Engineer: The target is a PqqD family protein from an Oscillospiraceae bacterium, with this sequence: MRRKHMKRNENYILRQVADEYILVPLTSDFDFNGIIALNEVGKEIYDLLPQVASQEELIERLYATFDAPREEITADAEGFLAALREEKILLD

The starting nanobody, numbered sequentially along its chain, is: EVQLVESGGGLVQAGGSLGLSCSASGLTSSILLMGWYRQAPGKQREFVARIYARVLMEYADTVKGRFTISRDNAKNTVYLQMNSLKPEDTAVYYCSSTTRSGVTYWGQGTLVTVSS

Co-folded model of the target and the binder:
């Protein structure tokens, strides 16, 4: 049986605009009246979400990829996931 | 004691640019997000921009394409670059920081005045 992956909201698409990556809602039902942008590292994390089953697995993948202290990677992952959940972009 | 200190406010003509910074000190928990809010005379404080985990930025529609938020992890410092300023951007700008424990701290504010 396949393990469960983190689930992104299919009503958002990622679109590159100049040097940023914009999460564009496909519907107009959102509470947040503004723009959500990711930098290049944020895009890499966003692309990993469907490939991991948990926050712990995400942190392990990021720690293997980036030359940064594990504490910073953990804090960044927690903040990033919290933001995506608040905006209903990550549905889990 | 936690302190957030804003700097960079001042008087600028419409169409001009101004950079704000805010340094956080005394924190005992890691920062999840930092942001900027503003309050014009007689109005409620409104969201301007915030940055999560150095990689996700959110902006109010009113500043889209003109303002840029960024963060320096080594110094716990957040920046707001404001370009193409308009008289309606005149406000006291407040820095905020929300920690892993869920506590939000506020600075004392820095005044930005944009003359026509």
């Amino acid at each position: 049986m396949r393990r469960k992956h983190m689930k992104r909201n299919e009503n958002y698409i990622l679109r590159q605009v100049a040097d940023e990556y914009i999460l564009v809602p496909l519907t107009s039902d959102f509470d947040f009246n503004g723009i959500i942008a990711l930098n290049e590292v944020g895009k890499e994390i966003y692309d990993l979400l469907p490939q991991v089953a948990s926050q712990e697995e995400l942190i392990e993948r990021l720690y293997a990829t980036f030359d940064a202290p594990r504490e910073e990677i953990t804090a960044d992952a927690e903040g990033f996931l919290a933001a995506l959940r608040e905006e209903k972009i990550l549905l889990d | 004691e936690v302190q957030l200190v804003e700097s960079g406010g001042g008087l600028v003509q419409a169409g001009g640019s101004l950079g704000l910074s805010c340094s956080a000190s005394g924190l005992t928990s890691s920062i999840l997000l930092m942001g900027w809010y503003r309050q014009a005379p007689g109005k409620q404080r409104e969201f301007v921009a915030r940055i999560y985990a150095r990689v996700l930025m959110e902006y109010a529609d009113t500043v889209k394409g003109r303002f840029t938020i960024s963060r320096d992890n080594a110094k716990n410092t957040v920046y707001l670059q404001m370009n193409s300023l308009k008289p309606e951007d005149t406000a006291v700008y407040y820095c905020s920081s929300t920690t892993r424990s869920g506590v939000t701290y506020w600075g004392q504010g820095t005044l930005v005045t944009v003359s026509s």

Analyst: All structures and binding effects here are computed from a model's assessment of the interface, not measured.

Engineer: The first trial changes the binder's CDR2 loop: Y to D at position 52 and L to R at position 56. Y52 touches target A83 and hydrogen-bonds to E86, while L56 nestles among target I36, L38, F80, A83 and L84.

Analyst: The variant is expected to be a much weaker binder, and the model cannot place it reliably. Burying arginine in a hydrophobic patch is probably costly, as is putting aspartate near target E86. The starting design remains the current lead.

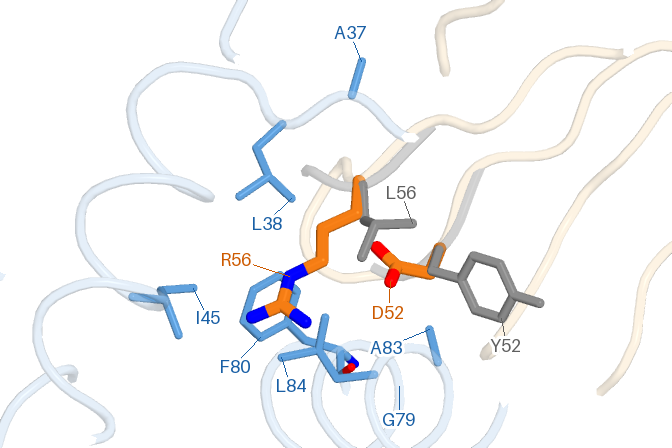
Y to D at 52 and L to R at 56, overlaid on the earlier pose near target L38, F80 and A83, with old side chains gray, new ones orange and target residues blue. Each close-up shows one of several predicted models, with close polar atoms joined by dashes; a bond that most other predictions lack is treated as absent in the text.

Engineer: What about A to N at position 53 and R to Y at position 54? A53 rests against target D76, G79 and F80. R54 forms salt bridges with target E72 and D76, plus a backbone hydrogen bond to N39.

Analyst: That is expected to hurt, so neither is kept. With no dependable pose, crowding against the target's helix is only a guess.

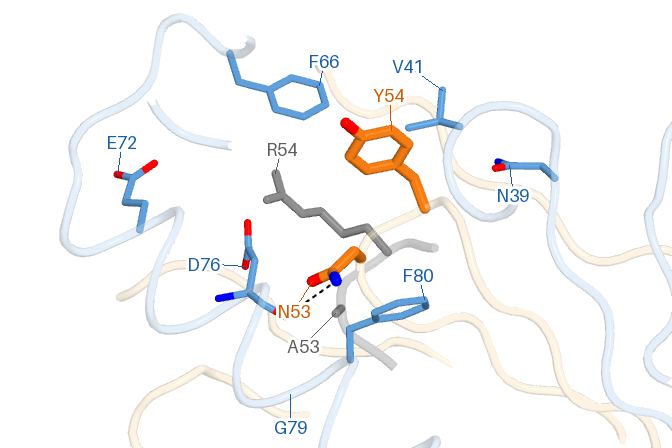
A to N at 53 and R to Y at 54, near target E72, D76 and F80.

Engineer: Take R to S at position 54, with R to K at position 100 in CDR3, where arginine pairs with target E78.

Analyst: By the model, this is far more likely to bind, and it becomes the current lead. S54 gives up the salt bridges but keeps the bond to target N39 and hydrogen-bonds to D76 through both backbone and side chain. K100 still pairs with E78. A small polar residue may seat the loop better, though the substitutions aren't separated.

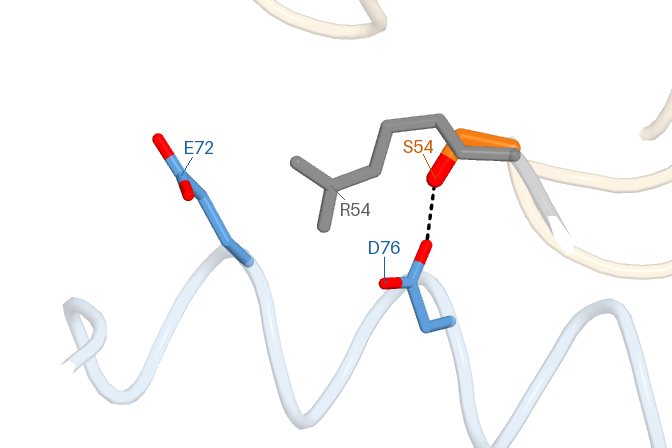
R to S at 54, beside target E72 and D76.

Engineer: Next is Y to F at position 52 and A to G at position 53. Y52 now lies on target G79 and A83, still bonded to E86, and A53 touches D76.

Analyst: The pair is expected to help greatly, and both carry forward. F52 keeps the packing without the hydrogen bond, and G53 only grazes the helix. Binder R50 gains salt bridges to target E86 and E87, and binder L32 reaches E78. Trimming both side chains may let the surfaces settle together.

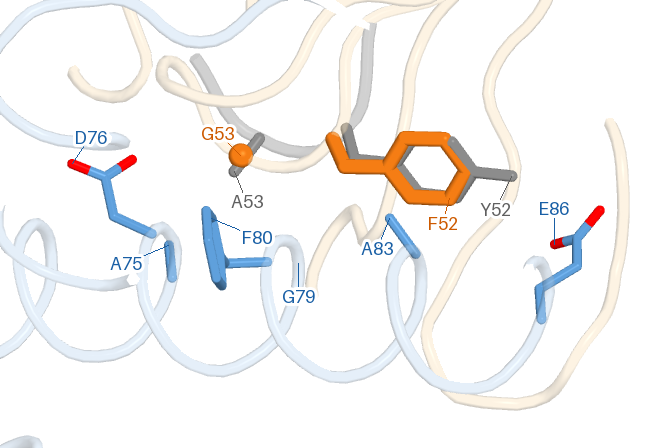
Y to F at 52 and A to G at 53, near target D76, G79, A83 and E86.

Engineer: How about L to S at position 33, E to M at position 58 and K to R at position 100? L33 has no lasting target contact, E58 touches target F32 near the negative E87, and K100 pairs with E78.

Analyst: This is expected to be a stronger binder, and is now the current lead. M58 contacts target F32, I36 and E87, S33 stays clear of the target, and R100 holds E78, although binder R50 loses E87. Replacing a repelled charge with a flexible nonpolar chain plausibly contributes.

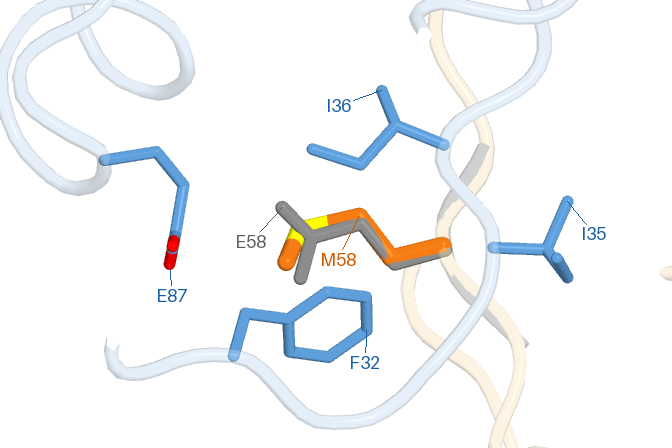
E to M at 58, near target F32, I36 and E87.

Engineer: Consider F to Y at position 52 and R to K at position 100. F52 covers target G79 and A83, and R100 pairs with E78.

Analyst: Predicted binding is essentially unchanged, so the current lead stays. Y52 hydrogen-bonds to target E86 while binder R50 loses its bridge there, perhaps an even trade. K100 maintains the E78 pairing.

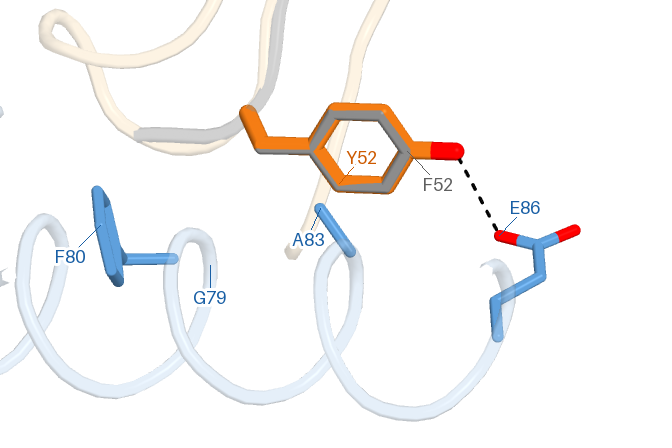
F to Y at 52, near target G79, A83 and E86.

Engineer: And R to H at position 50 with M to V at position 58? R50 bridges to target E86, and M58 spans F32, I36 and E87.

Analyst: That variant is much less likely to bind, by the model, and is dropped. H50 makes no stable contact, V58 reaches only target F32, and binder F47 loses F32. Both replacements may simply be too short.

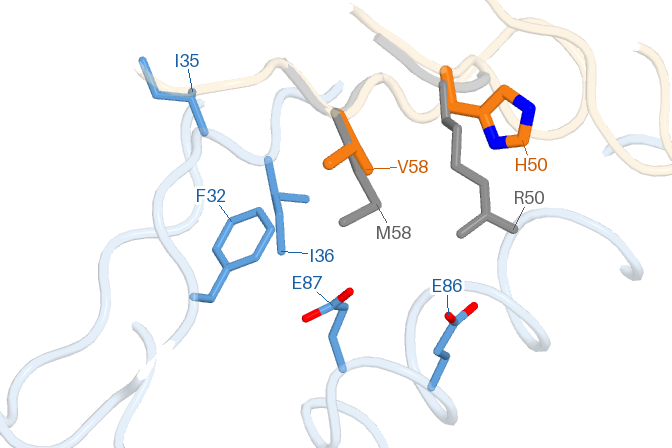
R to H at 50 and M to V at 58, near target F32, I36 and E86.

Engineer: Suppose we have L to S at position 56 and M to F at position 58. L56 sits against target I36, L38, F80 and A83, with M58 also on I36.

Analyst: These are expected to hurt badly, and aren't retained. F58 keeps methionine's partners and adds target A83, but S56 touches only F80. Emptying the hydrophobic patch is the likelier cause.

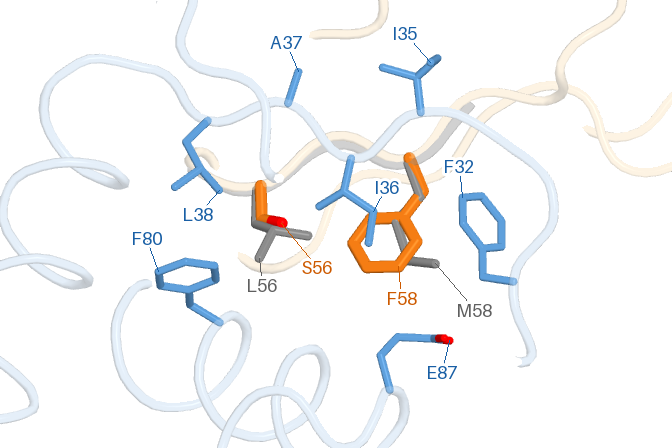
L to S at 56 and M to F at 58, near target F32, I36, L38 and F80.

Engineer: What of G to L at position 53 and Y to L at position 59? G53 skims target A75, D76 and G79, while Y59 pairs backbones with target I35.

Analyst: A far weaker binder is expected, so the current lead holds. L59 preserves the backbone bond and adds packing on I35. L53 meets target D76, while binder L32, R50 and F52 lose contacts with E78, E86 and G79 respectively. Bulk at 53 may push the loop off the helix.

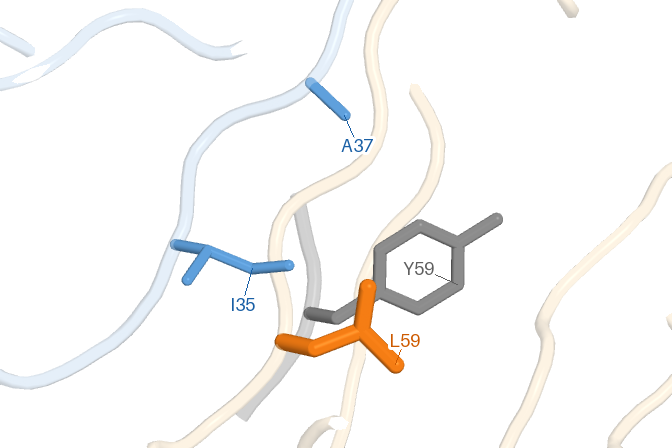
Y to L at 59, beside target I35 and A37.

Engineer: Then F to K at position 52 and G to Y at position 53, both of which face target G79?

Analyst: By the model, binding becomes far less likely, and both are discarded. K52 bridges to target E86 and Y53 lies on G79, but binder R50 loses E86 and S54 loses its backbone bond to D76. The ring may be too large for position 53.

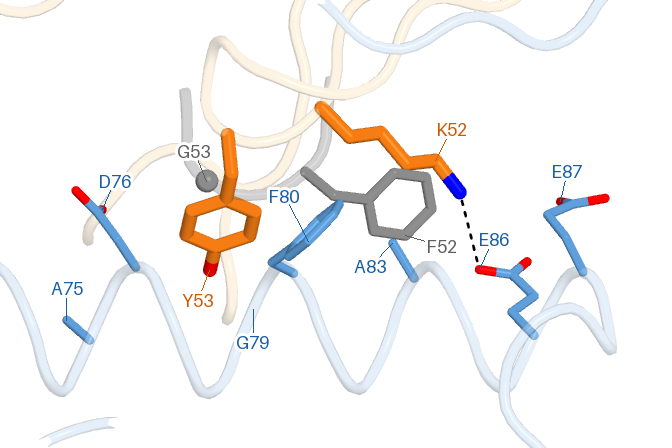
F to K at 52 and G to Y at 53, near target D76, G79 and E86.

Engineer: Now M to F at position 57 and Y to P at position 59. Their backbones bond to target A37 and I35 respectively, and M57 also leans on A37 and L38.

Analyst: This is expected to hurt considerably, and is set aside. Both backbone bonds persist, but F57 loses methionine's packing. Proline might also strain the strand pairing, despite touching target I35.

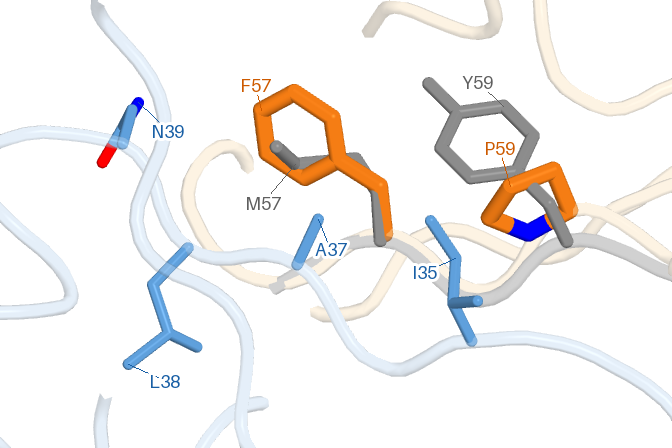
M to F at 57 and Y to P at 59, along target I35, A37 and L38.

Engineer: How do S to D at position 54 and M to Y at position 58 fare? S54 bonds to target N39 and D76, and M58 touches F32, I36 and E87.

Analyst: They are expected to make a much weaker binder, so neither stays. D54 keeps only target N39, probably repelled by the acidic D76. Y58 keeps only I36, and binder F47 and R50 lose F32 and E86.

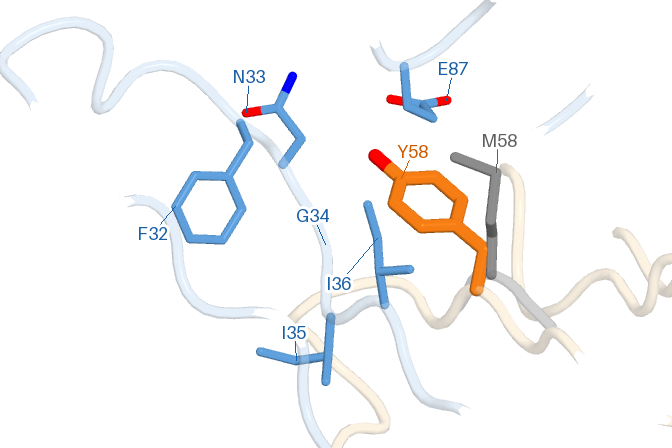
M to Y at 58, near target F32, I36 and E87.

Engineer: Take S to D at position 30 and Y to I at position 59. S30 just brushes target E78, and Y59 holds the backbone bond to I35.

Analyst: No real change is predicted, and the current lead stands. D30 has no persistent contact, while I59 keeps the bond and packs against target I35. The backbone seems to matter more here than the aromatic ring.

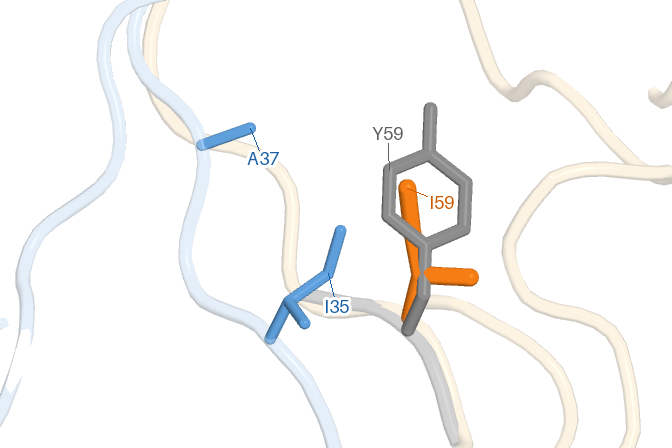
Y to I at 59, beside target I35 and A37.

Engineer: What about F to Y at position 52 with M to K at position 58? F52 rests on target G79 and A83, and M58 on F32, I36 and E87.

Analyst: It is about as likely to bind, by the model, and doesn't displace the current lead. K58 trades packing for salt bridges to target E86 and E87, while Y52 bonds to E86 and binder R50 lets go of it. Charge pairing apparently offsets the lost packing.

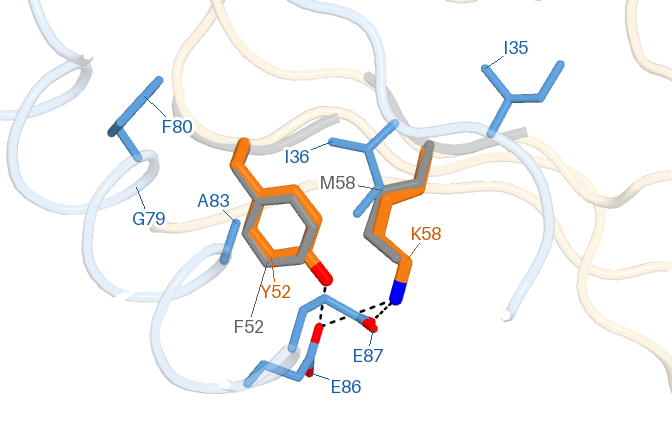
F to Y at 52 and M to K at 58, near target A83, E86 and E87.

Engineer: Consider L to N at position 32, G to T at position 53 and Y to Q at position 59. The old residues touch target E78, skim the helix around D76 and pair with I35, respectively.

Analyst: The combination is expected to hurt severely, and isn't carried forward. No trustworthy pose emerges, so contacts cannot explain it.

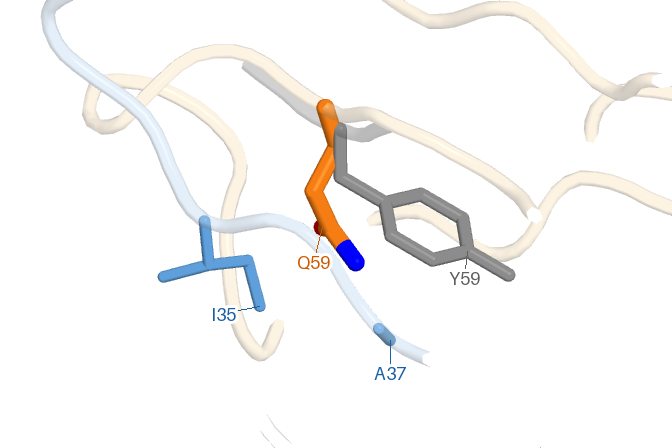
Y to Q at 59, near target I35 and A37.

Engineer: And L to Y at position 32 with G to M at position 53? L32 meets target E78, and G53 lightly touches A75, D76 and G79.

Analyst: That is expected to be a far weaker binder. Y32 touches target A82 and bonds to the A83 backbone, and M53 presses on D76 and G79. Binder S54 and V55 both lose D76, again suggesting little room at 53.

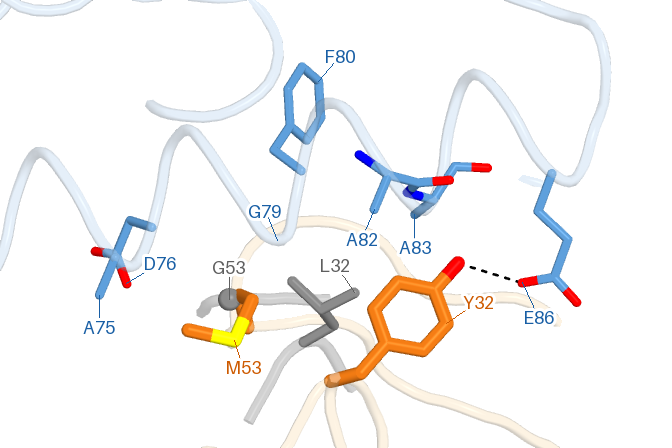
L to Y at 32 and G to M at 53, near target D76, G79, A82 and A83.

Engineer: Which design comes out best?

Analyst: The current lead, from the fifth trial, has a confidently modelled interface and is expected to be a much stronger binder than the start. It carries S33, F52, G53, S54 and M58: EVQLVESGGGLVQAGGSLGLSCSASGLTSSILSMGWYRQAPGKQREFVARIFGSVLMMYADTVKGRFTISRDNAKNTVYLQMNSLKPEDTAVYYCSSTTRSGVTYWGQGTLVTVSS

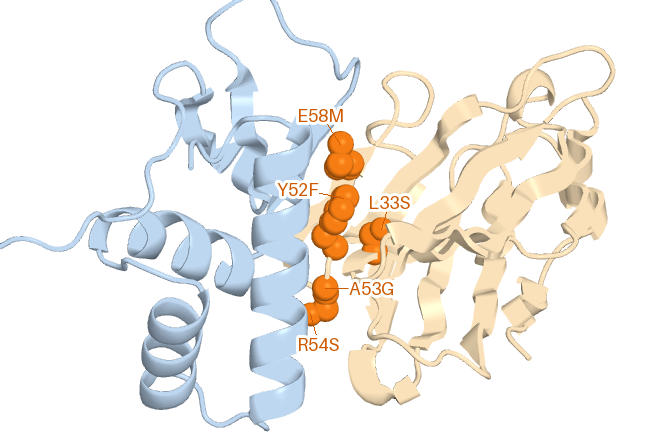
The final complex, with the target pale blue, the binder pale orange and side chains that differ from the start as orange spheres.

Engineer: What does this target want from a binder?

Analyst: The predictions favor a CDR2 whose backbone at 55, 57 and 59 pairs with target N39, A37 and I35. Nonpolar V55, L56 and M57 cover the surface around target L38 and F80. Against the helix, they favor phenylalanine or tyrosine at 52, glycine at 53 and serine at 54 for target D76. Position 58 suits a long, flexible methionine or lysine. Arginine at 50 and either arginine or lysine at 100 complement target E86 and E78.

They disfavor bulk at 53, polar or charged residues at 56, and acids facing the target's acidic helix. Since every trial combines substitutions, these preferences for single positions remain inferences.